Researcher: A tryptophan sits on a loop of our target, just past a strand and near a pair of cysteines. The protein is a Mut7-C RNAse domain-containing protein from Campylobacterota, and the binder is a 66-residue minibinder.

Target sequence: MDCRGFVADVHLAKLAKYLRLLGFDTLYFNHIEDNELLHIAKEQKRLILSKDKRLCERDKKRCLLITEKDLEAQIKEVLQRCSNLKCKPFSRCLVDNIPLEPIEKGKILDRLPPKVKRYYTQFWICPTCGRIYWHGSHYEKMKRFIEQVCD

Starting binder: FPNPVEPPPEFWLRLFRNPRGELPAPDSPEFEAILAEMAAKGANLTPERVRETRRRYEEALRLAAQ

The two are predicted to dock like this:
Amino acid sequence: MDCRGFVADVHLAKLAKYLRLLGFDTLYFNHIEDNELLHIAKEQKRLILSKDKRLCERDKKRCLLITEKDLEAQIKEVLQRCSNLKCKPFSRCLVDNIPLEPIEKGKILDRLPPKVKRYYTQFWICPTCGRIYWHGSHYEKMKRFIEQVCD
Amino acid sequence: FPNPVEPPPEFWLRLFRNPRGELPAPDSPEFEAILAEMAAKGANLTPERVRETRRRYEEALRLAAQ
């Protein structure tokens, strides 16, 4: 099945964050009415990710019921449903869902912790919230996780 | 993993400045149109995110007026 993007319900915050980590366009709302969620999915051509069986029965074509409890298994449920997806790790803001943009270190020197300023040279910014990203110690941990779930 | 460092006030002014260099009022239709453009590009604009963004922009406007 070809997928364009996702919208995750309240119970799937961590799944939404990690789908963004893999580069997938994923909306998440901690408070949203079912009718509004269905409307967003239809209007924006998004697959709903939900643990709510009754919600998914209302529109099976636009809803994937997430049955696994483990994050890695949940991601594999999504990738099985959406065979067209290719991981683009670290390409998207984990909070705003917007593609990250490279930014020159010189423009953000005053925002960097001393050790980060000393040891890192490549940085990215979210253009809508201003968060700064770099490939720190968590990056290596995340690389190993990504290898387990992506090609 | 994401850096928690706050963006400077100038970030919010640049975000909302129109092509003519003008800054919309924080409760104006123009401000709301820019938020709608961000959402259309895929920004996850929850009510909480919108309230925080408005507050940050208001503060940036006040600082720029000094």

How does the binder sit at first?

Modeller: Every structure and outcome here is a computer prediction, not a measurement. The binder's N-terminal loop runs past that tryptophan, the target's W134. Its first helix covers the target loop from P127 to G130, and the loop after its second helix lies by the target's D96 to I98.

Researcher: The first round is R49G, in the binder's third helix. What happens?

Modeller: Predicted affinity rises. The arginine forms a salt bridge with the target's D96 and a hydrogen bond to its T128 backbone, while glycine holds no lasting contact. That loss hardly explains a gain, but the binder's N-terminal loop also shifts: P2, V5 and E6 pick up the target's H138, P113 and R131, respectively. R49G is carried forward.

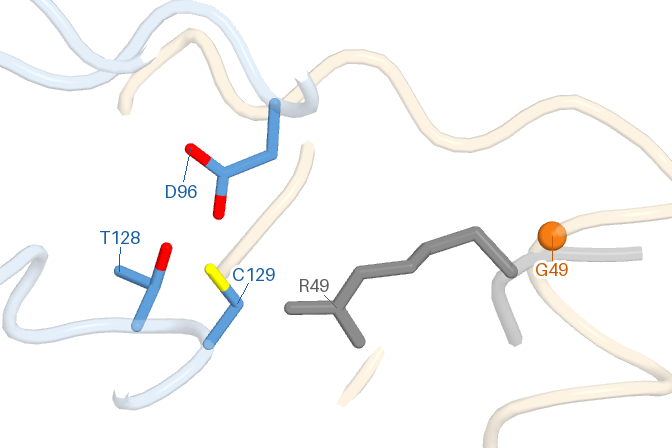
R49G beside the target's D96, T128 and C129, with the old side chain gray, the new one orange and target residues blue. Throughout, dashed lines are the polar contacts of just the one model drawn; a bond that most other predictions lack is treated as absent in the text.

Researcher: What about V5I+P8S, both in the N-terminal loop?

Modeller: The pair raises predicted affinity and is kept. Like valine, isoleucine touches the target's P113 and W134 and bonds backbone to backbone with I132, but it trades R111 for packing against L112 and I132. Serine rests on the target's R111, as proline does. The larger isoleucine may fill a hydrophobic patch better, though neither replacement is isolated.

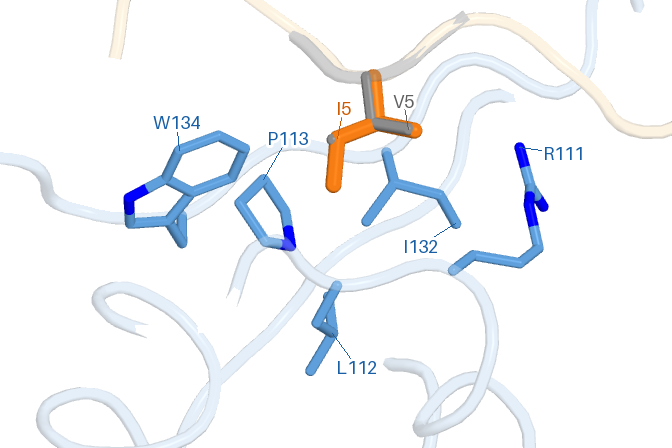
V5I among the target's R111, L112, P113, I132 and W134.

Researcher: And P7G+K41F, in that loop and the second helix?

Modeller: Predicted affinity falls sharply, and the binder can no longer be placed with confidence. In the best design so far, P7 lies against the target's C129 and G130, while K41 only grazes its I98. Glycine may loosen the loop, or phenylalanine may fit badly.

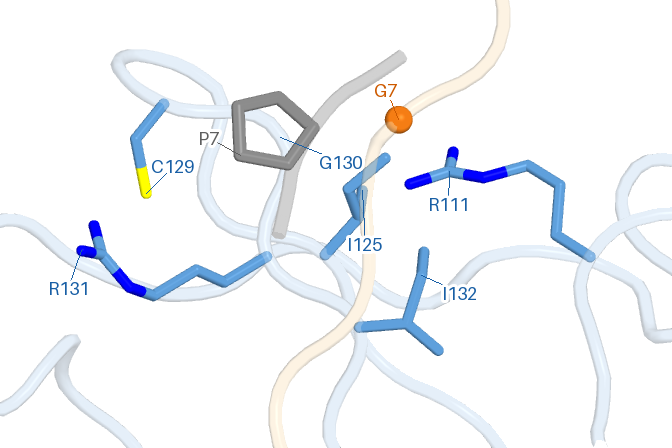
P7G near the target's C129, G130 and R131.

Researcher: What does F1L do at the binder's tip?

Modeller: It leaves predicted affinity about level. Phenylalanine nestles among the target's L21, F90, L94, L100 and Y133, with a backbone hydrogen bond to W134. Leucine keeps L94 but otherwise moves to the target's K17 and Y18, which perhaps compensates. F1 stays.

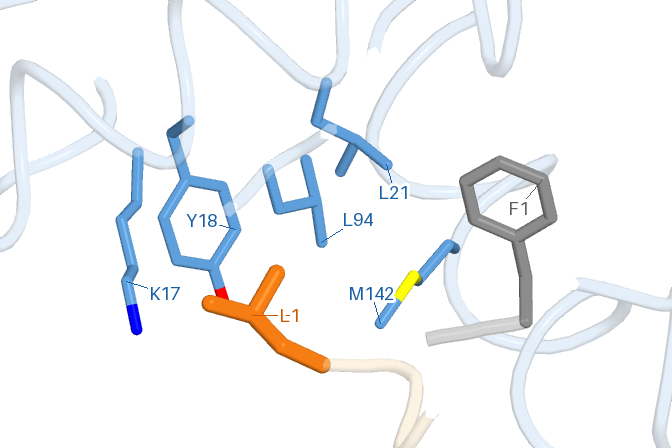
F1L near the target's K17, Y18, L21 and L94, with the old binder laid onto the new pose.

Researcher: How about K41A+A43E, in the second helix and the following loop?

Modeller: There is a large fall in predicted affinity, with no reliable pose. Beforehand, A43 sits against the target's I98, which K41 just brushes. A charged glutamate may suit that hydrophobic neighbour poorly, but losing the lysine could also matter.

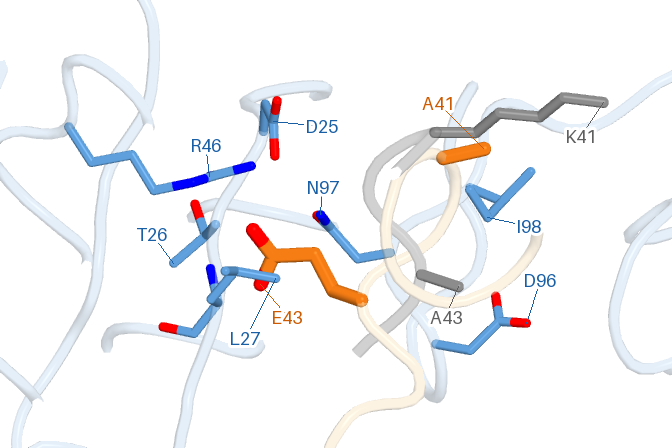
K41A+A43E laid onto the earlier design's pose, near the target's D96, N97 and I98.

Researcher: F11Y adds a hydroxyl in the first helix. With what result?

Modeller: Predicted affinity falls steeply. Phenylalanine covers the target's P127, T128, C129 and G130. Tyrosine stops packing on P127 and instead hydrogen-bonds to the backbone of P127, T128 and G130. Those bonds may not repay the cost of stripping water from the hydroxyl.

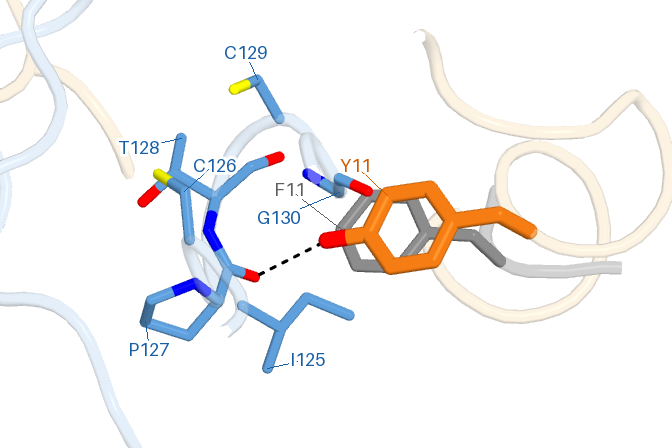
F11Y against the target's P127, T128, C129 and G130.

Researcher: And I5T, back in the N-terminal loop?

Modeller: Predicted affinity falls a long way. Isoleucine's packing on the target's L112, P113, I132 and W134 disappears, along with its backbone bond to I132, leaving threonine a backbone hydrogen bond to the target's R111. The binder's E6 also loses its salt bridge to the target's R131. Threonine is shaped much like the original valine, so its polarity is the likely problem.

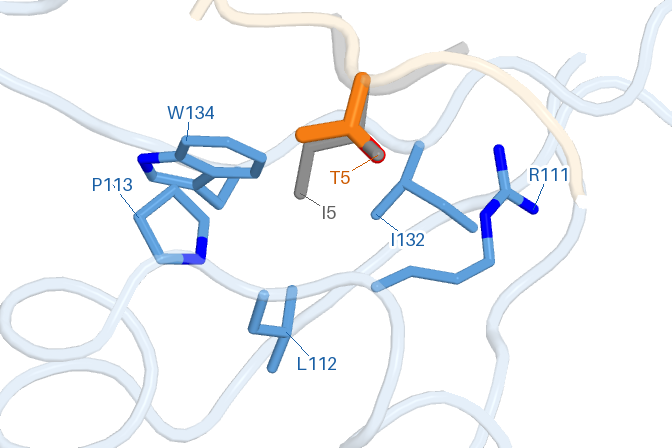
I5T beside the target's R111, L112, P113, I132 and W134.

Researcher: M38I+G49R changes the second helix and restores the arginine. How does it fare?

Modeller: Predicted affinity rises, and both replacements join the best design so far. Isoleucine contacts the target's T128, as methionine does. Arginine regains its salt bridge to the target's D96, though it sits near the like-charged R131, and the binder's P2 picks up the target's H138. Removing this arginine helps earlier, so either its value depends on context or isoleucine supplies the gain.

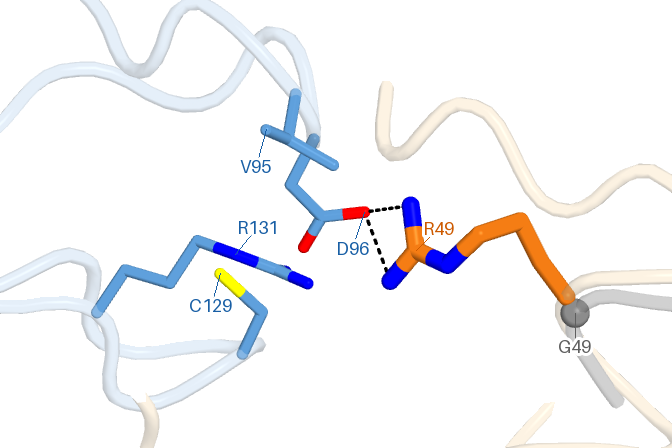
G49R near the target's V95, D96, C129 and R131.

Researcher: What comes of P4T, in the N-terminal loop?

Modeller: A fall in predicted affinity. Proline leans on the target's R131 and Y133; threonine keeps Y133 and hydrogen-bonds to the I132 backbone. Meanwhile the binder's F1 slips off the target's L21, F90 and L100. Proline's rigidity may help align the loop.

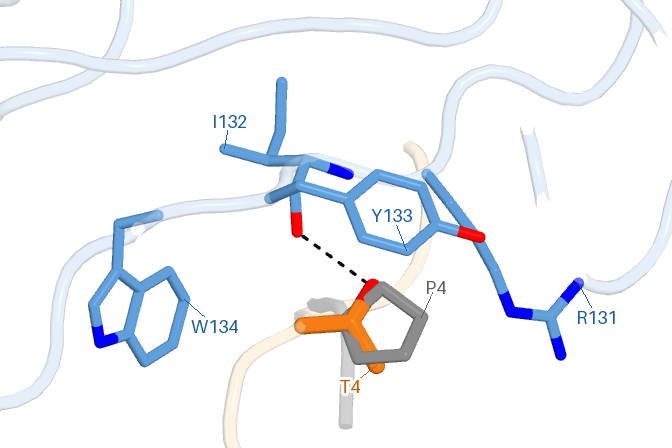
P4T beside the target's R131, I132, Y133 and W134.

Researcher: And P7Q+I38M, pairing that loop with the second helix?

Modeller: Together they send predicted affinity far down. Glutamine still touches the target's G130 and bonds to its backbone, but loses proline's contact with C129. Methionine meets the target's T128 just as isoleucine does. The binder's F1 also loses its backbone bond to the target's W134. I suspect the missing proline, though the pair cannot be separated.

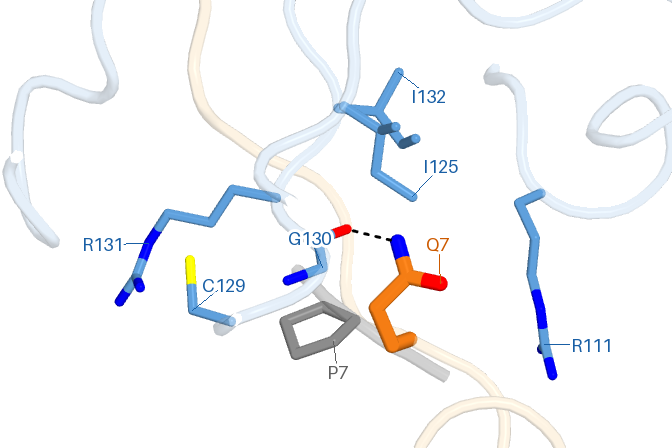
P7Q near the target's C129, G130 and R131.

Researcher: What if E6M removes a charge from the N-terminal loop?

Modeller: Predicted affinity falls heavily. Glutamate makes a salt bridge with the target's R131, and its backbone hydrogen-bonds to the target's R111. Methionine merely rests against R131. A negative charge probably suits this spot between arginines.

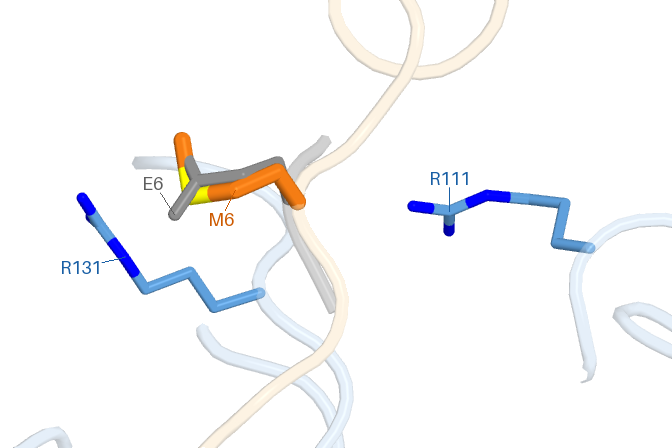
E6M with the target's R111 and R131.

Researcher: Next is L45F, in the loop before the third helix.

Modeller: It brings a steep fall in predicted affinity. Leucine only skims the target's D96, and phenylalanine makes no stable contact, so the local contacts explain little. Farther off, the binder's P7, S8 and F11 lose the target's C129, R111 and P127, respectively. The bulky ring may disturb how the binder sits.

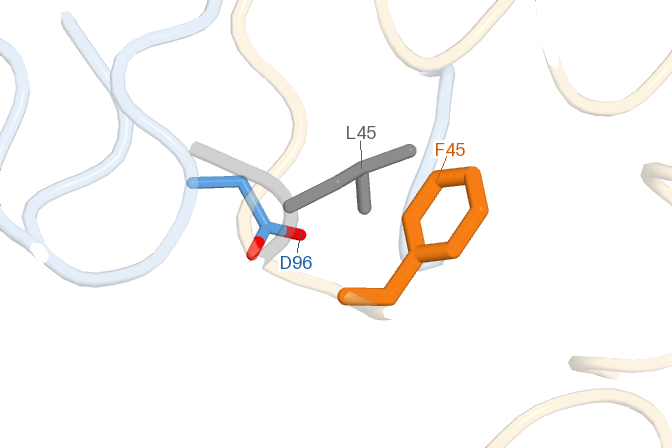
L45F near the target's D96.

Researcher: What about F1Y+K41L, at the tip and in the second helix?

Modeller: Predicted affinity falls. Of phenylalanine's target partners, tyrosine retains only L94, and the backbone bond to W134 goes. Leucine at 41 stays marginal, brushing the target's I98 and T128. Tyrosine may fit the hydrophobic cluster poorly without finding the alternative contacts seen with F1L, but K41L could contribute.

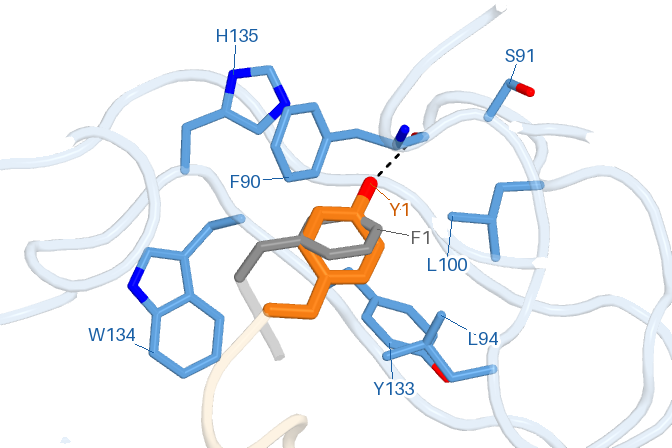
F1Y near the target's F90, L94, L100, Y133 and W134.

Researcher: And I38T+E48A, in the second and third helices?

Modeller: Predicted affinity holds roughly steady, and the pair is not kept. Threonine takes over isoleucine's contact with the target's T128, while alanine gives up only a faint touch on its N30. Both positions seem tolerant, unless the effects cancel.

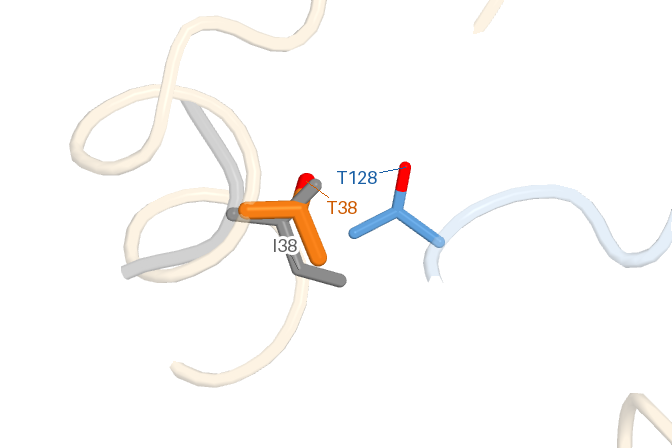
I38T beside the target's T128.

Researcher: How does P2V+E6D do, both in the N-terminal loop?

Modeller: The fall in predicted affinity is large. Proline lies against the target's H138 and M142, whereas valine scarcely reaches H138. Aspartate keeps the backbone bond to the target's R111 but loses the salt bridge to R131, perhaps because it is too short. That would agree with E6M, though P2V may share the blame.

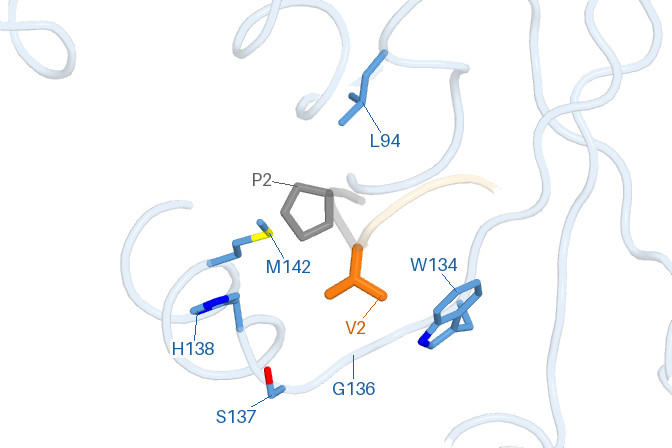
P2V near the target's W134, H138 and M142.

Researcher: And A43R+N44S, in the loop after the second helix?

Modeller: Predicted affinity falls markedly. Arginine leaves the target's I98 for its Q44. Asparagine hydrogen-bonds to the target's R20 and the backbones of Y28 and D96, and packs on L27 and Y28; the shorter serine bonds only to the D96 backbone and touches N97. The binder's G42 also loses its bond to the target's N97. Either replacement could unseat this loop.

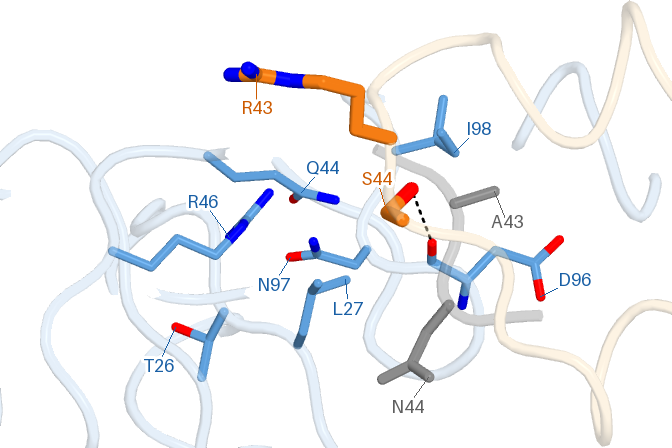
A43R+N44S near the target's L27, Q44, D96, N97 and I98.

Researcher: Which design is best overall?

Modeller: The one from M38I+G49R. It differs from the start by V5I+P8S+M38I, with far higher predicted affinity and a confidently modelled interface.

Final binder: FPNPIEPSPEFWLRLFRNPRGELPAPDSPEFEAILAEIAAKGANLTPERVRETRRRYEEALRLAAQ

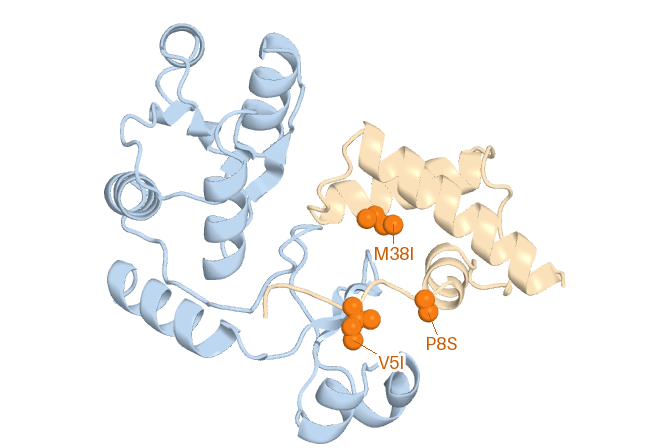
The final complex, with the target pale blue, the binder pale orange and side chains that differ from the start as orange spheres.

Researcher: So what does this target want from a binder?

Modeller: The predictions favor an extended loop bonded backbone to backbone with the target's I132 and W134. The clearest preferences are a branched hydrophobic residue at binder position 5 against the target's L112, P113 and W134, glutamate at 6 reaching its R131, and phenylalanine at 11 over its P127 to G130. Proline is preferred at binder position 4, and either phenylalanine or leucine serves at 1.

Paired replacements suggest, less firmly, keeping the binder's P2 and P7, a small A43 against the target's I98, and N44 bonded to its R20, Y28 and D96. Binder positions 38 and 48 look more forgiving, and the evidence on R49 is mixed. The predictions disfavor hydroxyls at binder positions 5 and 11, losing the charge at 6, and an aromatic ring at 45. New hydrogen bonds here do not appear to make up for lost close packing.